Mutating a minibinder against a GNAT family acetyltransferase

The target is an acetyltransferase (GNAT) family protein from Planctomycetota.

Target sequence: MTDNHAIHIEIIPHTIPWPPQANELFGRDAIRFIPTIPTTHDQSTNLSTEPPLPHLIGFFENNTLIAGLLYLQFNDHAAIHHLIIPPQHRGKGIAGSLLRRAISFAESHNATYLLTTAGFGCHDHINLYTRLGFQSTSDHAPYIMIKTL

Starting binder sequence: QSADEIYSEKMEEALKLYKAGDKEALKDLKEDVVKHGKKQQESLARSVYNFLEFNINMLLAELEEEEDDDDDDDDDD

Predicted structure:
């Protein structure tokens, strides 16, 4: 009997059906949480038709999504929404792996900075964000954090 | 008002309403966030309002799940 603990990180755009475990990970109807505020600015057409649809950056173990984050592309930056590591999967470096993949993806897509938020629900990510070069402009939660790329 | 101040103030308000279980006030706050967010020309400000909208949607969904699924999920005591 071979060990089936194959792991990988996959970036899944909104145009491809997300794994069914995404609803359990991010709550019911994860796709329904897509914001309506547009990520691109197009005043000349008086239309904002670019939906702010996230990529799922998922950590998979044996083809099962066990942790992830939502990655949202703006004109000049990307936003990291809702990094989720269930308690039974914490302490294994998964959050760091997901964030490093998001940073690499943002760099390859010419983002000039990454934006995230902290102090909403868990401050343990604050130390990880800081080690990865994110900085806050505020002394108290909840606040935004920015990494220049 | 800086993007950082906007995020902190609105997110604190959202969390208070969520803890109070006040779905209607959360929906009103979401409407306000979306309205102001769509008017933002600066990319950072739009992203902050986008975060707020996303987070409020999640808080609302949590309140709706508690109403629909609470009987099955709360018996770990």
């Amino acid at each position: 009997m071979t060990d089936n603990h194959a792991i990988h990180i996959e970036i899944i755009p909104h145009t491809i059906p997300w794994p069914p475990q995404a609803n359990e990970l991010f709550g019911r109807d994860a796709i329904r949480f897509i914001p309506t505020i547009p990520t691109t600015h197009d005043q000349s057409t008086n239309l904002s038709t670019e939906p702010p649809l996230p990529h799922l950056i998922g950590f998979f173990e044996n083809n099962t999504l066990i942790a992830g984050l939502l990655y949202l592309q703006f004109n000049d930056h990307a936003a990291i929404h809702h990094l989720i590591i269930p308690p039974q999967h914490r302490g294994k470096g998964i959050a760091g792996s997901l964030l490093r993949r998001a940073i690499s993806f943002a760099e390859s897509h010419n983002a000039t900075y990454l934006l995230t938020t902290a102090g909403f629900g868990c401050h343990d990510h604050i130390n990880l964000y800081t080690r990865l070069g994110f900085q806050s402009t505020s002394d108290h939660a909840p606040y935004i954090m920015i990494k220049t790329l | 008002q800086s993007a950082d101040e906007i995020y902190s103030e609105k997110m604190e308000e959202a969390l208070k309403l969520y803890k109070a279980g006040d779905k209607e006030a959360l929906k009103d706050l979401k409407e306000d966030v979306v309205k102001h967010g769509k008017k933002q020309q600066e990319s950072l400000a739009r992203s902050v309002y986008n975060f707020l909208e996303f987070n409020i949607n999640m808080l609302l969904a949590e309140l709706e799940e508690e109403e629909d699924d609470d009987d099955d999920d709360d018996d770990d005591d």

The structures and binding effects described here are all computed predictions, not measurements.

The first candidate, Y49I+D68Q, loses heavily to the starting design on predicted affinity. Both mutations sit on binder helix 3. Tyr49 only grazes target Ile37, and isoleucine settles against it, while Gln68 gives up the aspartate's marginal contact with target Arg28. Elsewhere, binder Asp4 and Lys38 leave target Ile144 and Thr36, and binder Ser43 loses its hydrogen bond to target His77. Those losses may outweigh the new packing, but neither mutation can be singled out.

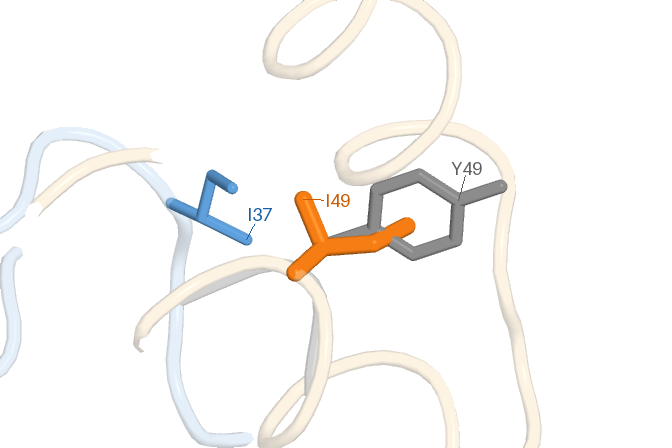
Y49I beside target Ile37, with the old side chain in gray, the new one in orange and the target in blue. These views use one predicted model apiece and draw its polar contacts as dashes; the text counts only contacts that most of the models share.

Next is L44N, which is predicted to bind far more loosely than the starting design. Leu44, on binder helix 3, lies against target Tyr113 and Leu115, and with asparagine there the binder cannot be placed reliably. A polar amide is probably a poor partner for these hydrophobic side chains.

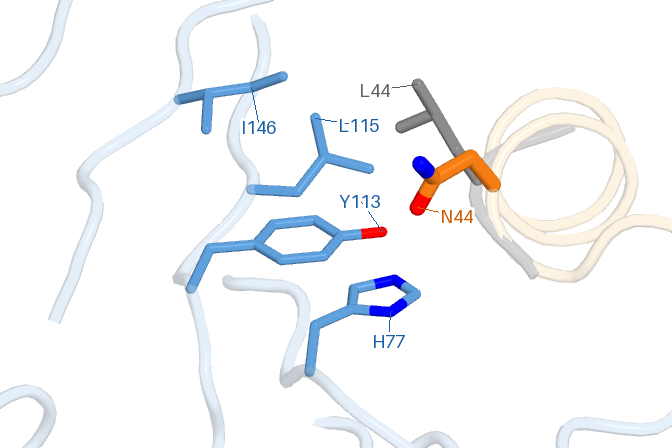
L44N laid onto the earlier design's pose, with target His77, Tyr113, Leu115 and Ile146.

The D4N+E12A candidate is computed to be a weaker binder than the starting design. On binder helix 1, Asp4 hydrogen-bonds to target Thr137 and touches target Ile144. Asparagine bonds to both the side chain and backbone of Thr137 but leaves Ile144. Alanine at binder position 12 hardly reaches target Pro142, where the glutamate rested. The added hydrogen bond evidently does not make up for the lost packing or charge, though either mutation could be responsible.

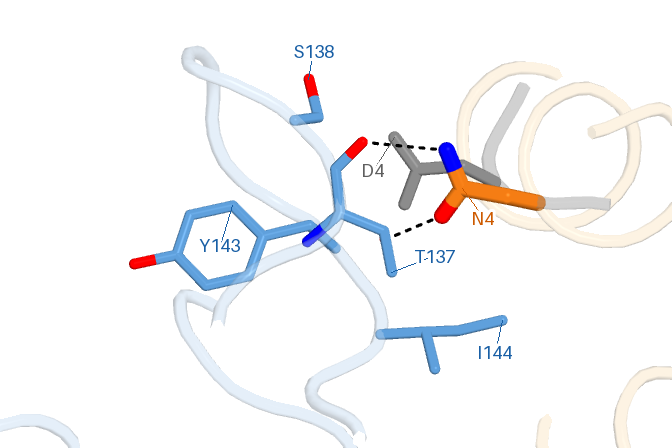
D4N with target Thr137, Ser138, Tyr143 and Ile144.

Against the starting design, Y7V loses by a wide margin on modelled affinity. Tyr7 reaches from binder helix 1 across target Thr117, Pro142, Tyr143 and Ile144, and hydrogen-bonds to the threonine. Valine keeps only Ile144, which suggests that a short hydrophobic side chain cannot cover this patch as the ring does.

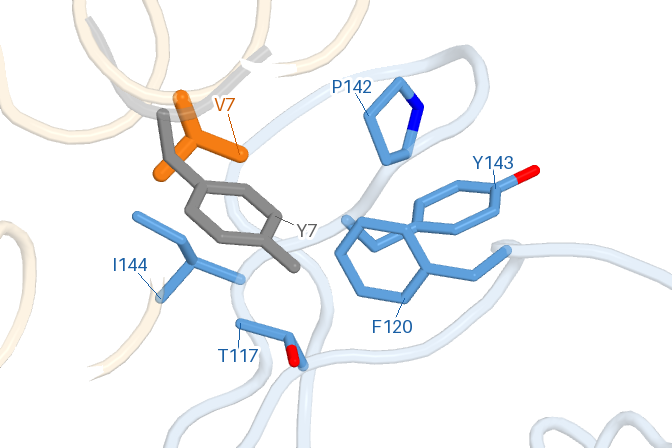
Y7V with target Thr117, Phe120, Pro142, Tyr143 and Ile144.

With L44T+E53A, the binder is expected to hold far more loosely than the starting design. Threonine puts a small polar group where binder Leu44 met target Tyr113 and Leu115. Alanine removes the carboxylate through which Glu53, also on binder helix 3, hydrogen-bonds to the target loop at Thr36 and Ile37. No dependable complex emerges. The result echoes L44N, but this pair alone cannot assign the blame.

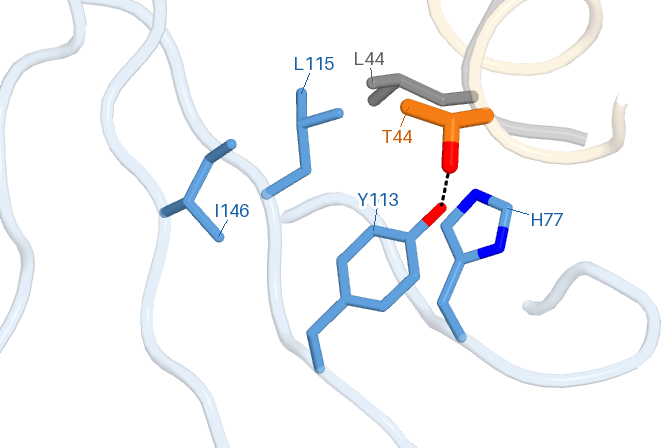
L44T with target His77, Tyr113, Leu115 and Ile146.

The E53D candidate is about the same as the starting design in predicted binding, and is not kept. Binder Glu53 lies along target Pro35, Thr36 and Ile37, bonding to the loop backbone and the threonine side chain. The shorter aspartate merely brushes the loop, and binder Ser43 also loses its hydrogen bonds to target Asp76 and His77. These bonds seem to add little net stability, perhaps because water can replace them. That makes Leu44 the likelier loss in the previous pair, although aspartate keeps a charge that alanine does not.

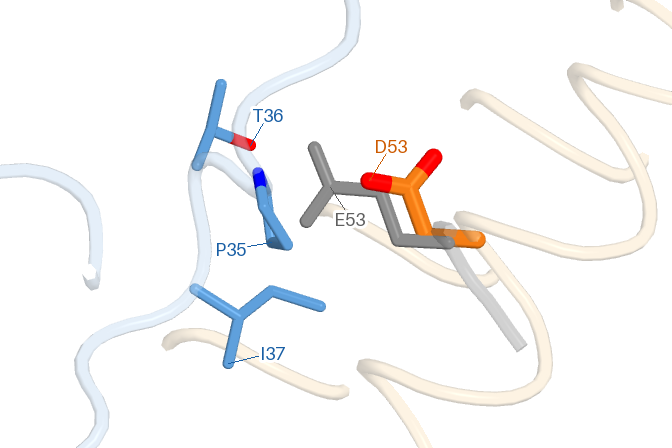
E53D with target Pro35, Thr36 and Ile37.

Against the starting design, still the best design so far, Y7H+E65A loses on predicted affinity. Histidine at binder position 7 still touches target Thr117, Pro142 and Ile144, but lacks the tyrosine's hydrogen bond and its contact with target Tyr143. Nearby, binder Ser8 and Glu12 let go of Pro142. On helix 3, alanine drops the contact of binder Glu65 with target Arg28. The penalty is milder than for Y7V, consistent with a smaller ring preserving some of the packing, though the second mutation clouds the comparison.

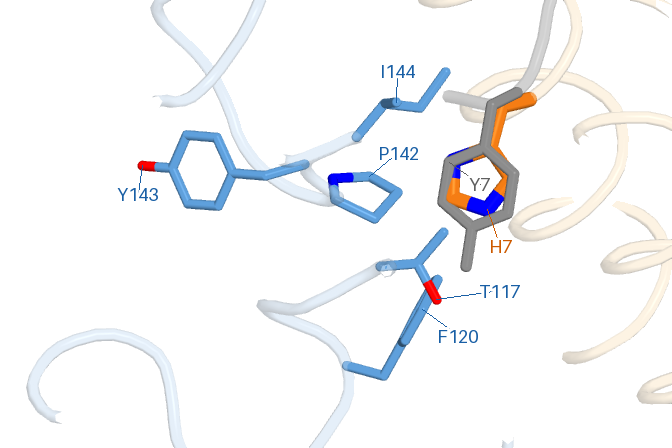
Y7H with target Thr117, Phe120, Pro142, Tyr143 and Ile144.

Then comes S47G+F51D, modelled as a far looser binder than the starting design. Phe51, on binder helix 3, sits on the target's strands among Ala79, Ile80, His81, Leu115, Thr116 and Thr117. A turn away, binder Ser47 touches target Phe74 and hydrogen-bonds to target His77. The mutant has no trustworthy docked position. Burying a carboxylate in place of a ring should be costly, and glycine tends to destabilize a helix, so both mutations may contribute.

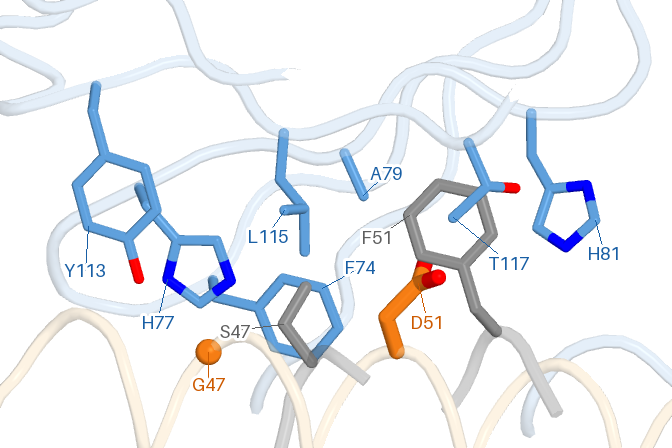
S47G+F51D with target Phe74, His77, Ala79, His81, Tyr113, Leu115 and Thr117.

The N55Q candidate is predicted to be a stronger binder than the starting design. Asn55, on binder helix 3, rests against target Phe120. Glutamine keeps that contact and, being a methylene longer, also hydrogen-bonds to target Thr117. Binder Tyr7 gives up its own bond to that threonine while staying packed, so the gain may reflect a better placed partner for Thr117. It also suggests that Tyr7 matters chiefly for its ring. N55Q is carried forward.

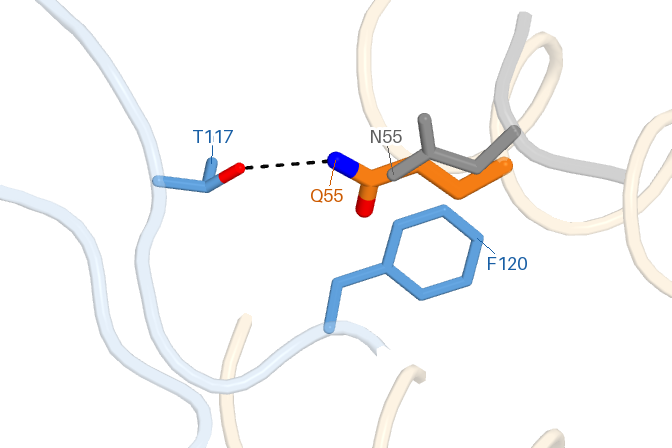
N55Q with target Thr117 and Phe120.

Against the N55Q design, D4E+R46W wins on computed affinity. Arg46, on binder helix 3, touches the target loop at Pro38, Thr40 and His41 and bonds to the proline's backbone. Tryptophan gives up that bond but spreads along the target from Ile37 to His41 and onto Phe74. At binder position 4, glutamate keeps target Thr137 and Ile144 and extends to Ile146. Broader packing is a plausible reason for the gain, though the shares of the two mutations cannot be separated. Both join N55Q in the best design so far.

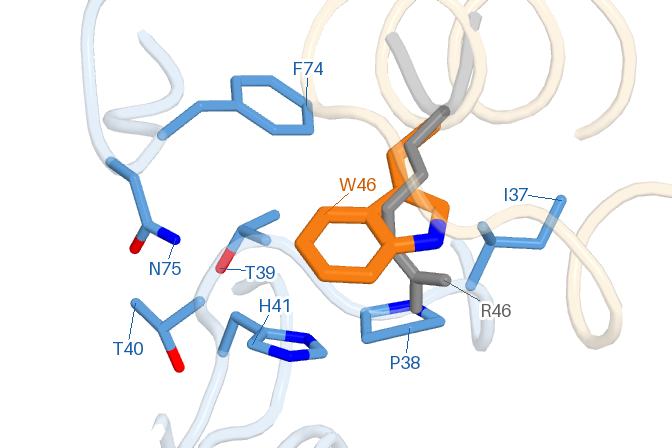
R46W with target Ile37, Pro38, Thr39, Thr40, His41, Phe74 and Asn75.

Adding M11L gives a binder predicted to be far looser than the best design so far. Met11, on binder helix 1, touches target Phe120 and Pro142, and so does leucine, so the local contacts do not explain the drop. However, binder Tyr7 leaves target Tyr143, binder Ser8 loses its bond to the Pro142 backbone, and binder Phe51 leaves target Ile144. The branched leucine may shift its neighbours where flexible methionine fits between them.

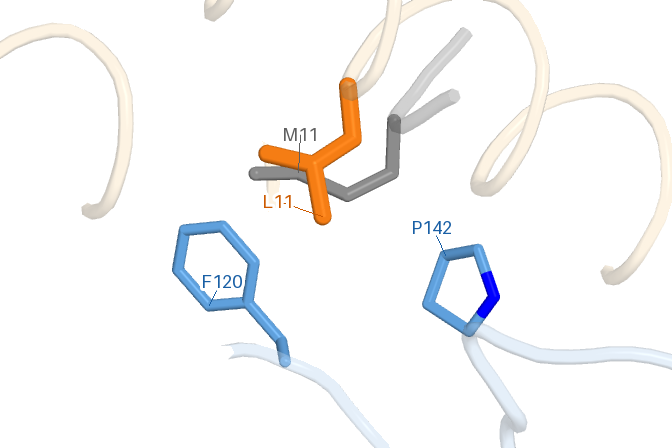
M11L with target Phe120 and Pro142.

The E62Q+E65A candidate is a much weaker predicted binder than the best design so far. Neither of these binder helix 3 positions holds a lasting target contact in this background, before or after mutation, so direct contacts offer no explanation. Binder Met58 and Leu59 do come away from target Phe120, while binder Leu15 meets it. Removing the negative charges might alter electrostatics or the seating of the helix, but that is conjecture.

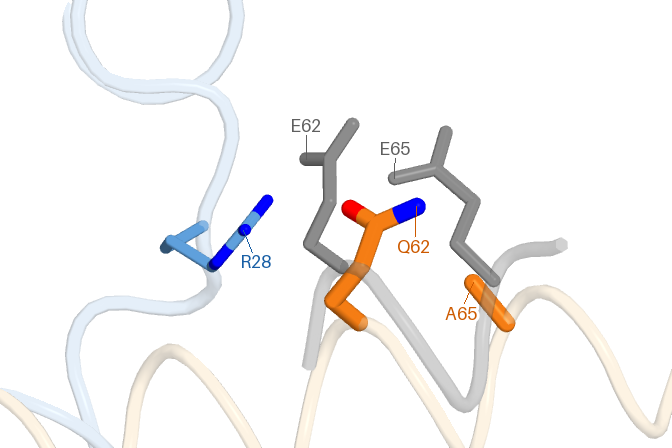
E62Q+E65A with target Arg28.

Against the best design so far, S47A+D69E loses on expected affinity. Alanine at binder position 47 still touches target His77, but lacks the serine's hydrogen bond to it and the contact with target Phe74. Binder position 69, far along helix 3, has no stable target contact with either acid. The missing hydroxyl is the likelier cause, although it is not tested alone.

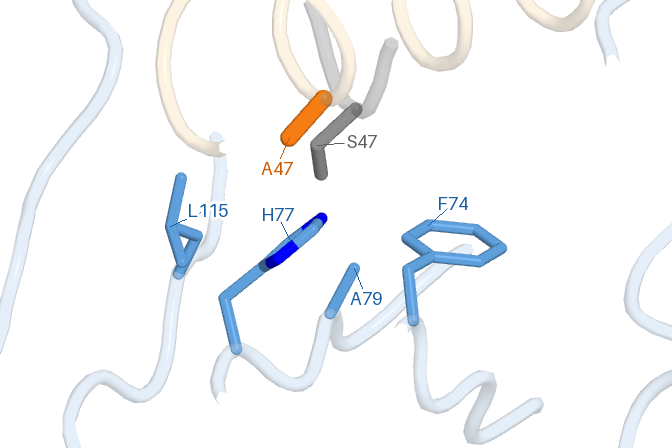
S47A with target Phe74, His77, Ala79 and Leu115.

With F54L, the binder is computed to be far looser than the best design so far. Phe54, on binder helix 3, nestles among target Ala30, Leu70, His81 and His82, and the leucine version yields no convincing binding mode. Hydrophobicity alone appears insufficient here, and the site probably needs the size and flat face of the ring.

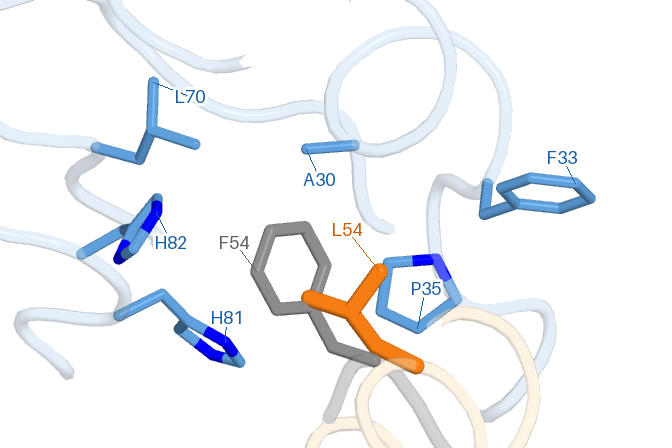
F54L laid onto the earlier design's pose, with target Ala30, Phe33, Pro35, Leu70, His81 and His82.

The Q55K+M58Q candidate is predicted to be much weaker than the best design so far. Lysine at binder position 55 stays against target Phe120 but loses the hydrogen bond to target Thr117. A turn further along, binder Met58 spans target Ala30, His82 and Phe120, and glutamine exchanges all that packing for a hydrogen bond to His82. Binder Trp46 also loses part of its hold on the target loop. Either mutation could account for the drop.

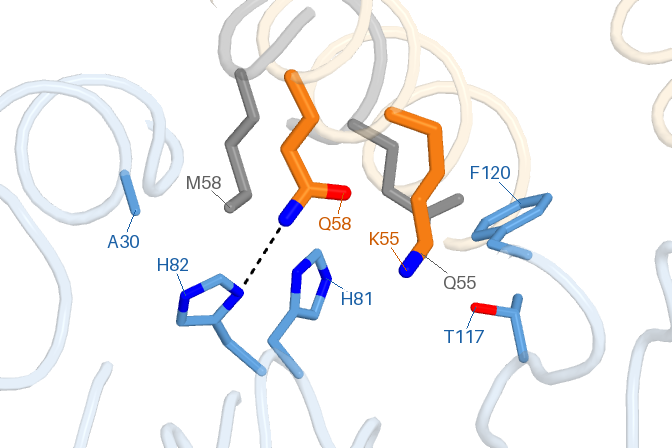
Q55K+M58Q with target Ala30, His81, His82, Thr117 and Phe120.

Against the best design so far, E4L loses heavily on modelled affinity. Leucine at binder position 4 keeps target Thr137 and Ile144 but misses Ile146, and binder Tyr7, Lys38 and Trp46 each shed some contact. Together with the earlier asparagine and glutamate candidates, this suggests that charge and reach both help here, although only E4L tests the position by itself.

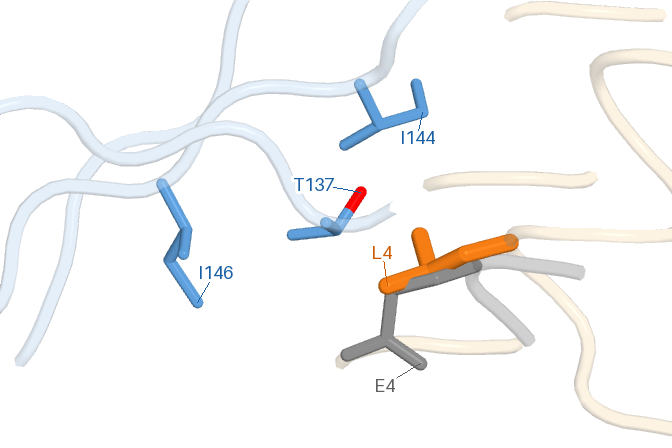
E4L with target Thr137, Ile144 and Ile146.

The best design overall is D4E+R46W+N55Q, which is predicted to bind far more strongly than the starting design and has a confidently modelled interface.

Final binder sequence: QSAEEIYSEKMEEALKLYKAGDKEALKDLKEDVVKHGKKQQESLAWSVYNFLEFQINMLLAELEEEEDDDDDDDDDD

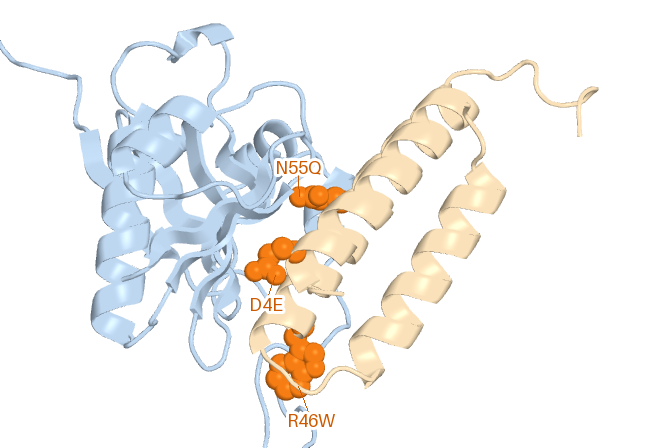
The whole final complex, with the target in pale blue, the binder in pale orange and the side chains that differ from the start as orange spheres.

The predictions favor a binder whose helix 3 lays hydrophobic side chains on the target's strands: leucine at position 44 against target Leu115, and phenylalanines at 51 and 54 around target His81. On the same helix they favor glutamine at 55, long enough to hydrogen-bond to target Thr117. Tryptophan at 46 along the target's Ile37 to His41 loop, serine at 47 bonded to target His77 and methionine at 58 against target Phe120 also look favorable, though their evidence, like that for Phe51, comes from paired mutations. On binder helix 1, the preference is for glutamate at 4, a large aromatic ring at 7 and flexible methionine at 11, together covering the target around Phe120, Pro142 and Ile144.

The predictions argue against putting polar groups at the hydrophobic positions, shrinking the aromatic rings, or treating leucine as a safe substitute for methionine or phenylalanine. They also disfavor neutralizing binder Glu4, or Glu62 and Glu65 together, whereas shortening binder Glu53 to aspartate is tolerated. Candidates that trade packing for a new hydrogen bond fare worse, so the favored route is to add polar contacts while keeping the packing intact.